# Designing a minibinder for sarcosine oxidase subunit gamma

The target is sarcosine oxidase subunit gamma from Pseudomonadota.

Target sequence: MSELANNVKNPSLEASERTGLTVTHVAARRGARASLDDVARAVFGVSLPSSPKAVEAKGALIVWTGPDQWLIVQKDGTGLDHYAELAKAFNGLASLVDVTDSRTIFRIAASRPSETLLRSMGIDFHDNSFWPGDVAITHVSHLGVIVWRLPDGTAYDFACARTYSRDFADWLRKSVA

Starting binder: SRRLRRRFERVERKALRRFRRSLERLFGKDIEVSETVEILEFDDEPWVRVTFSAPEVDTSYELWLRLKDFEN

All structures and binding effects here are computed, not measured.

## Trial 1: phenylalanine 42 to leucine, threonine 59 to aspartate

Problem: How do these changes in the binder's first and third strands affect binding?

Solution: Predicted affinity decreases, so the starting design remains the baseline. Phe42 originally rests against target Pro67, while Thr59 grazes target Met121. The variant cannot be placed reliably, leaving the cause unclear.

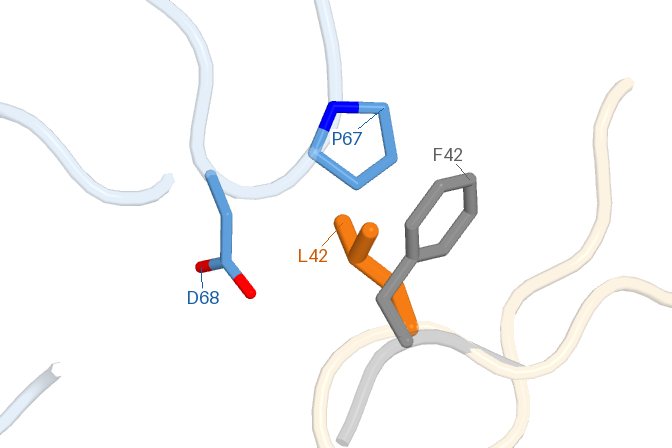
Phenylalanine 42 to leucine overlaid on the baseline near target Pro67 and Asp68, with the old side chain gray, the new orange and target residues blue. Each close-up shows one of several predicted models, with close polar atoms joined by dashes; the description keeps to bonds found in a majority of the models.

## Trial 2: aspartate 43 to tryptophan, tryptophan 47 to aspartate

Problem: What happens when a binder loop and strand trade residues?

Solution: The swap is predicted to be harmful. Asp43's hydrogen bond to the backbone of target Gly31 and Trp47's contacts with target Trp64 and Pro67 give way to an uncertain pose. Aspartate probably suits that nonpolar patch poorly.

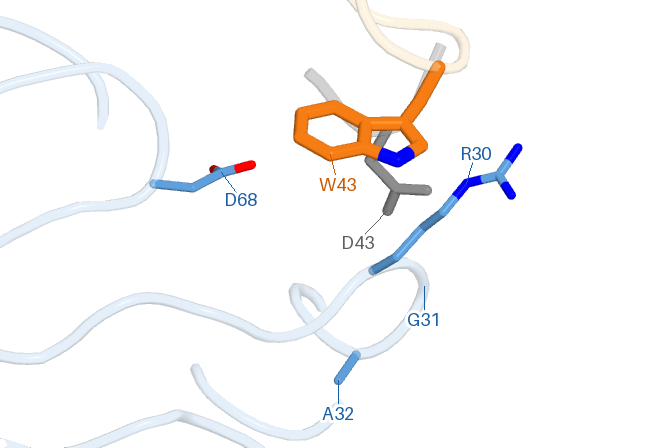
Aspartate 43 to tryptophan, overlaid near target Gly31 and Asp68.

## Trial 3: serine 22 to asparagine, arginine 25 to glutamate

Problem: What follows from a larger polar residue and a reversed charge in the binder's helix?

Solution: Predicted affinity holds about level, and the baseline stays. Ser22 hydrogen-bonds to the target backbone at Gly122 through Asp124, which Asn22 only brushes. Position 25 switches its salt bridge from target Asp124 to Arg119, and binder Leu26 reaches target Ser120. Gains and losses may cancel.

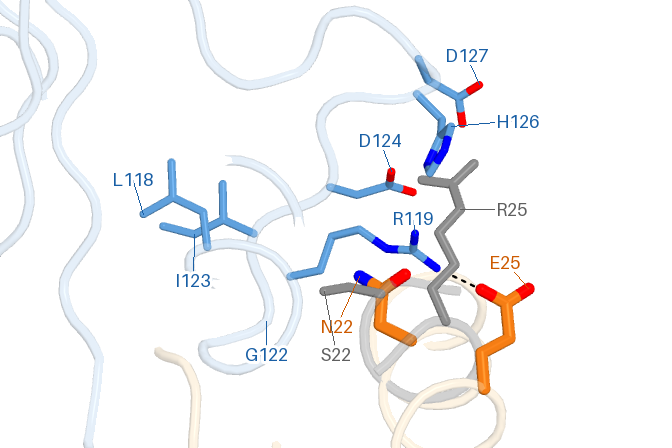
Serine 22 to asparagine and arginine 25 to glutamate near target Arg119 and Asp124.

## Trial 4: arginine 18 to tyrosine, serine 22 to phenylalanine

Problem: How do two aromatic rings fare on the binder's helix?

Solution: The variant scores below the baseline and has no dependable pose. Arg18 originally touches target Ser129. Phenylalanine cannot reproduce Ser22's side-chain hydrogen bonds and may crowd the target loop.

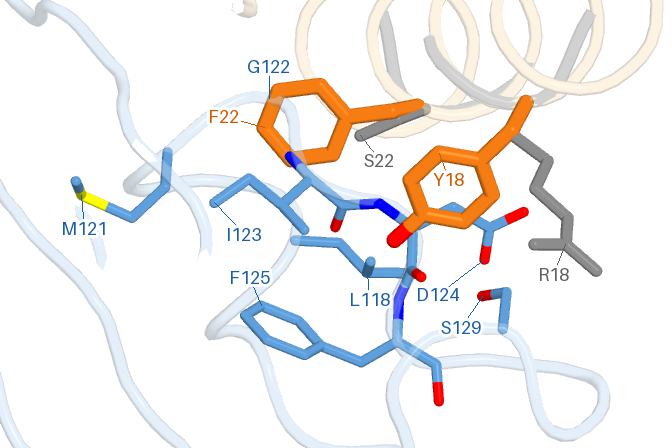
Serine 22 to phenylalanine and arginine 18 to tyrosine, overlaid near target Asp124 and Ser129.

## Trial 5: threonine 59 to leucine, tryptophan 64 to tyrosine

Problem: How does the binder's third strand respond?

Solution: Predicted affinity falls, and the binding position becomes uncertain. Binder Trp64 lies against the target's own Trp64 and Pro67, which tyrosine may cover less fully. Replacing the lightly engaged Thr59 could also contribute.

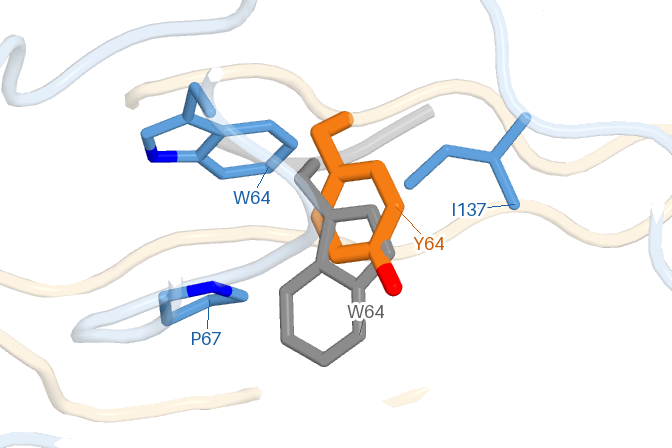
Binder tryptophan 64 to tyrosine near target Trp64 and Pro67.

## Trial 6: phenylalanine 42 to tyrosine, tyrosine 61 to phenylalanine

Problem: What if one binder strand gains a hydroxyl and another loses one?

Solution: This pair is predicted to be harmful. In the baseline, Phe42 meets target Pro67 and Tyr61 skims target Ala136 through Thr138. Without a trustworthy new pose, the contacts do not explain the decline.

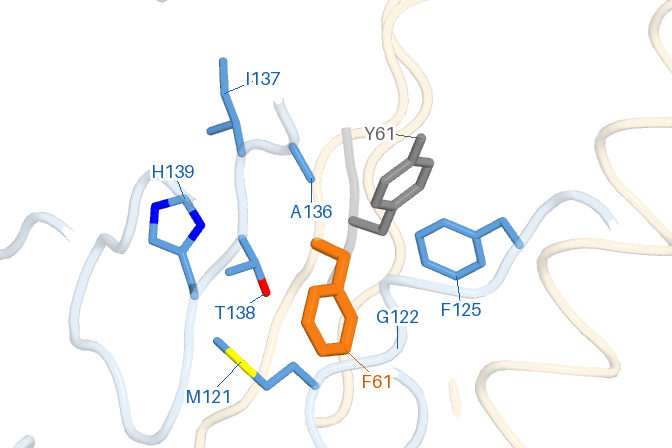
Tyrosine 61 to phenylalanine near target Ala136, Ile137 and Thr138.

## Trial 7: arginine 18 to proline, glutamate 62 to proline

Problem: What does proline do in the binder's helix and third strand?

Solution: Predicted affinity decreases, with no reliable placement. Arg18 originally contacts target Ser129, and Glu62 pairs backbone to backbone with target Ile137. Proline lacks an amide hydrogen, so it may disrupt both helix and strand pairing.

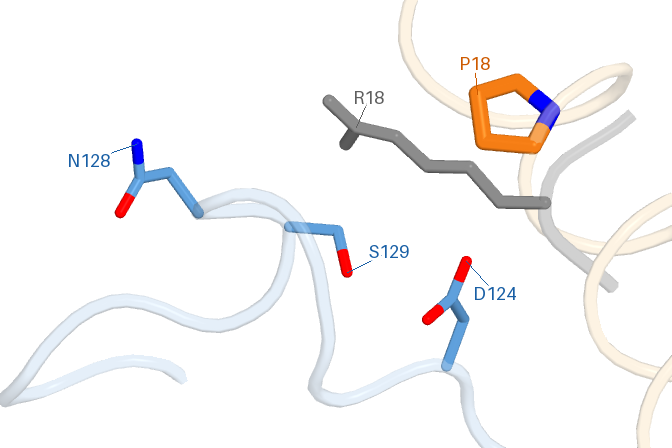
Arginine 18 to proline, overlaid near target Asp124 and Ser129.

## Trial 8: leucine 26 to alanine, phenylalanine 42 to alanine

Problem: What comes of trimming side chains in the binder's helix and first strand?

Solution: Predicted affinity increases, and both changes enter the baseline. Ala42 still touches target Pro67, while Ala26 keeps target Arg119 and adds Ser120. Binder Leu23 and Phe27 also gain contact with Ser120, and binder Thr59 with target Met121. Less bulk may let the binder settle closer, though neither change is tested alone.

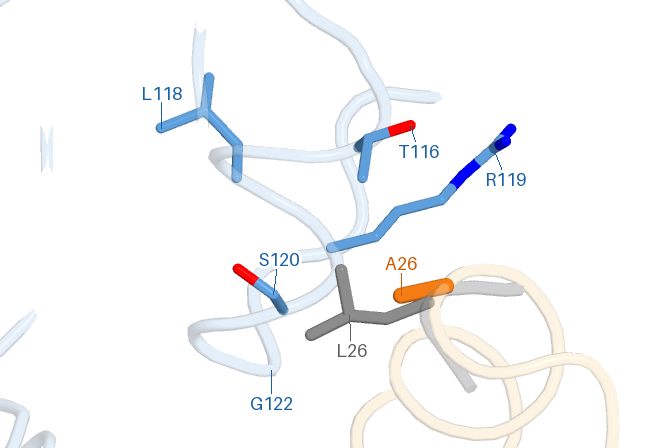
Leucine 26 to alanine near target Arg119 and Ser120.

## Trial 9: leucine 23 to alanine, aspartate 43 to tryptophan

Problem: What if the binder's helix loses bulk while its loop gains some?

Solution: The variant scores far below the baseline, and its pose is doubtful. Alanine may fall short of Leu23's partners, target Ser120 and Gly122. Tryptophan cannot mimic Asp43's hydrogen bond to target Gly31 and appears in a losing pair again.

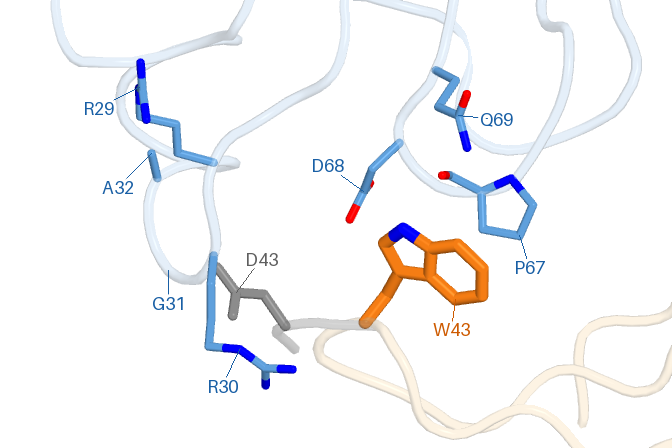
Aspartate 43 to tryptophan near target Gly31 and Asp68.

## Trial 10: serine 22 to phenylalanine, aspartate 58 to isoleucine

Problem: How do nonpolar replacements fare in the binder's helix and third strand?

Solution: Predicted affinity drops sharply, leaving no credible pose. Ser22 hydrogen-bonds to target Asp124's backbone, and Asp58 to target Ser141 and His142. Phe22 also features in trial 4, so crowding there is a reasonable suspicion.

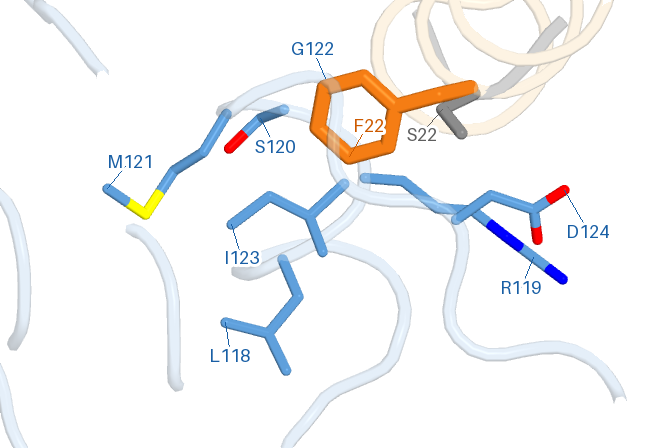
Serine 22 to phenylalanine, overlaid near target Gly122 and Asp124.

## Trial 11: arginine 18 to tyrosine, serine 22 to glutamine

Problem: How does the binder's helix respond to these polar side chains?

Solution: They are predicted to be very harmful, and placement is unreliable. Arg18 only grazes target Asp124 and Ser129, whereas Ser22 nestles against target Arg119 and Gly122. Glutamine may be too long there, although Tyr18 could share the blame.

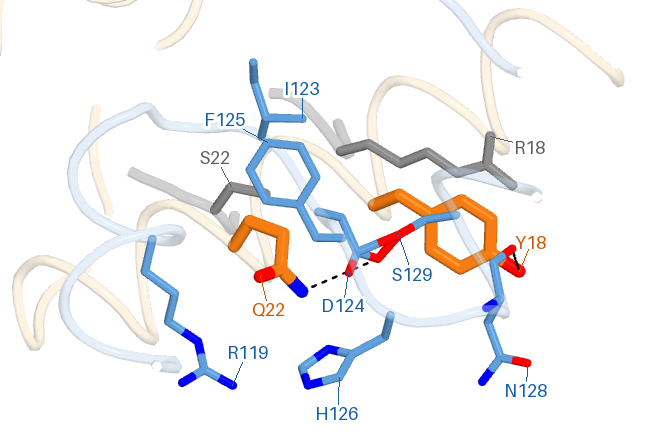
Arginine 18 to tyrosine and serine 22 to glutamine near target Arg119, Asp124 and Ser129.

## Trial 12: alanine 26 to glutamine, aspartate 58 to glutamate

Problem: What do longer side chains do in the binder's helix and third strand?

Solution: Predicted affinity decreases greatly, and no clear pose emerges. Gln26 may undo alanine's close fit with target Arg119 and Ser120. Glu58 keeps the charge but could misplace it relative to target His142.

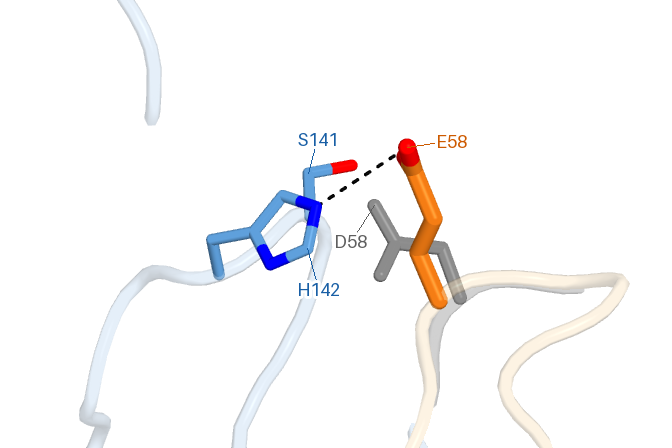
Aspartate 58 to glutamate near target Ser141 and His142.

## Trial 13: phenylalanine 19 to threonine, aspartate 58 to glutamate

Problem: What if Glu58 accompanies a smaller residue in the binder's helix?

Solution: This combination scores far below the baseline, without a dependable pose. It removes the ring covering target Gly122 and again lengthens the side chain beside target His142. Either could be responsible.

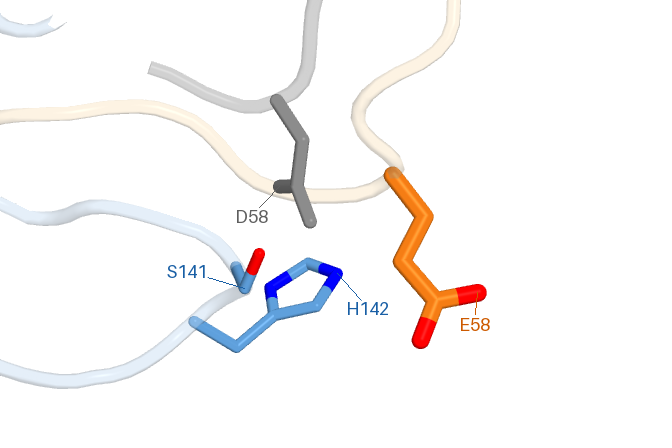
Aspartate 58 to glutamate, overlaid near target Ser141 and His142.

## Trial 14: arginine 18 to glutamate, phenylalanine 19 to alanine

Problem: How do a charge reversal and a truncation affect the binder's helix?

Solution: Predicted affinity falls steeply, and the pose is uncertain. Alanine may leave target Gly122 uncovered, while Glu18 could repel target Asp124, which Arg18 brushes.

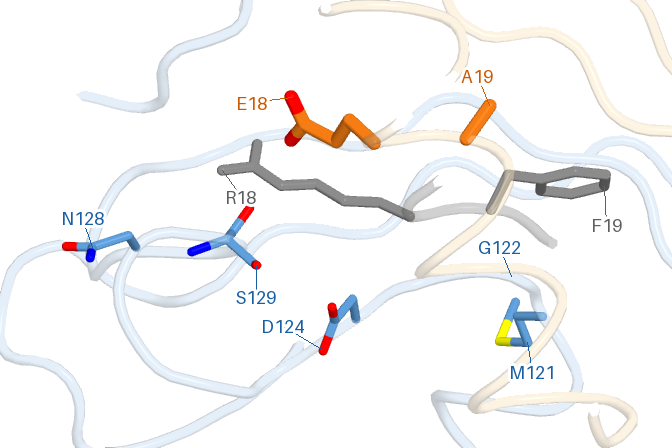
Arginine 18 to glutamate and phenylalanine 19 to alanine, overlaid near target Gly122 and Asp124.

## Trial 15: arginine 18 to asparagine, tyrosine 61 to leucine

Problem: What do smaller residues do in the binder's helix and third strand?

Solution: The pair is predicted to be helpful and joins the baseline. Unlike the loosely engaged Arg18, Asn18 sits against target Asp124 and hydrogen-bonds to target Ser129. Leu61 keeps tyrosine's contact with target Thr138 but not Ile123. Binder Arg21 gains a salt bridge to target Asp127, while binder Ser60 loses a hydrogen bond to target His139. The new polar contacts may outweigh the losses.

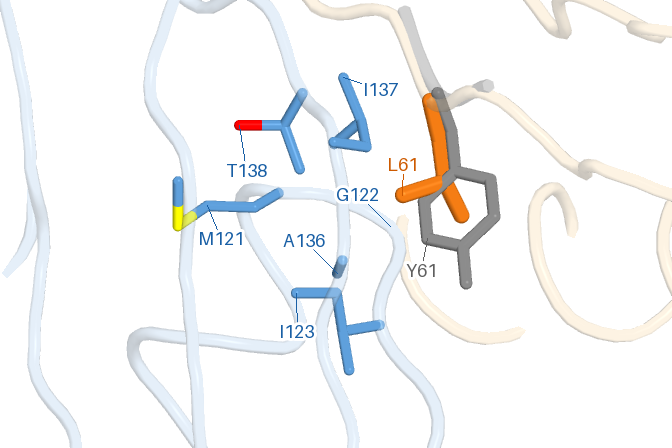
Tyrosine 61 to leucine near target Ile123 and Thr138.

## Trial 16: aspartate 43 to glutamate, aspartate 58 to isoleucine

Problem: What happens when these loop and strand aspartates of the binder are replaced?

Solution: The changes are predicted to be roughly harmless but are not kept. Glu43 stays beside like-charged target Asp68 and loses contact with target Arg33. Binder Asn18 and Arg21 lose their new bonds. Ile58 preserves the backbone bond to target Ser141 and contact with His142, suggesting that charge is dispensable there and that Phe22 is the likelier culprit in trial 10.

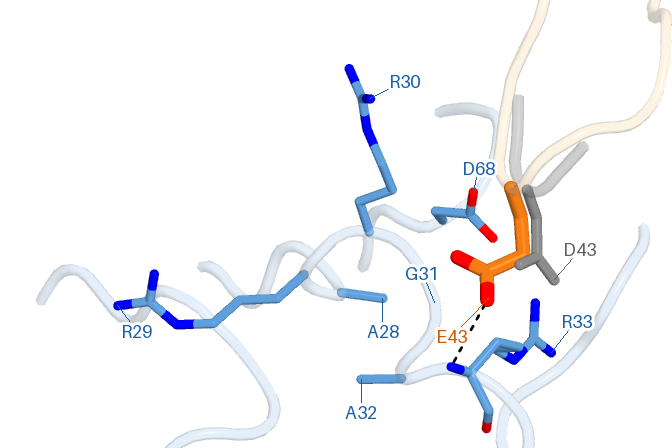
Aspartate 43 to glutamate near target Arg33 and Asp68.

## Trial 17: lysine 14 to arginine, proline 46 to leucine

Problem: How do these changes in the binder's helix and second strand affect binding?

Solution: Predicted affinity increases, and both are kept. Lys14 grazes target Asp127, but neither new residue touches the target steadily. Binder Ser22 gains hydrogen bonds to target Ile123's backbone and Asp124, while binder Ala42 and Asp43 ease away from target Pro67 and Asp68. The benefit may be indirect, since leucine suits a strand better than proline.

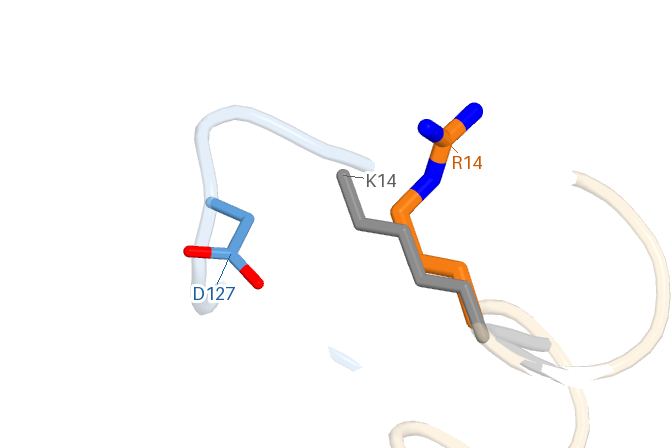
Lysine 14 to arginine near target Asp127.

## What the target wants

The best design combines the changes from trials 8, 15 and 17. It scores far above the start, with a confidently predicted interface.

Final binder: SRRLRRRFERVERRALRNFRRSLERAFGKDIEVSETVEILEADDELWVRVTFSAPEVDTSLELWLRLKDFEN

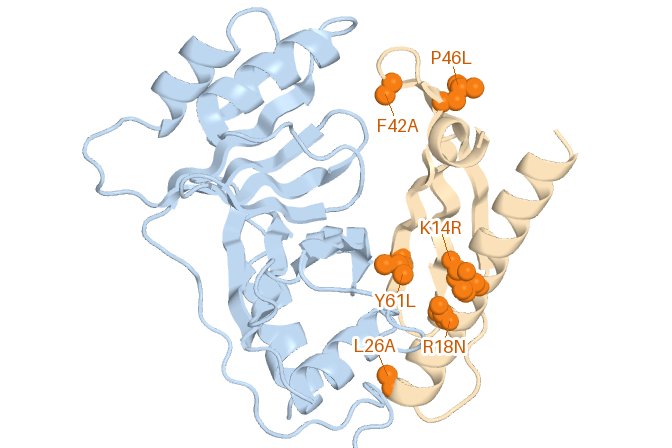
The final complex, with the target pale blue, the binder pale orange and changed side chains as orange spheres.

Because changes come in pairs, these preferences are inferences. Along the binder's helix, facing target Arg119 through Asp124, the predictions favor a small hydrogen-bonding Ser22, a compact Ala26, neutral polar Asn18, and nonpolar Phe19, Leu23 and Phe27.

They also favor backbone pairing of binder Asp58, Ser60 and Glu62 with target Ser141, His139 and Ile137, with nonpolar Leu61 against target Thr138. Binder Trp47 and Trp64 supply broad rings over target Trp64 and Pro67. Alanine suffices at binder position 42, and Arg14 and Leu46 may help indirectly.

The predictions argue against proline in the binder's contacting helix or paired strand, phenylalanine or glutamine at 22, tryptophan at 43, glutamate at 58, and shrinking the nonpolar side chains at 19, 23, 47 and 64.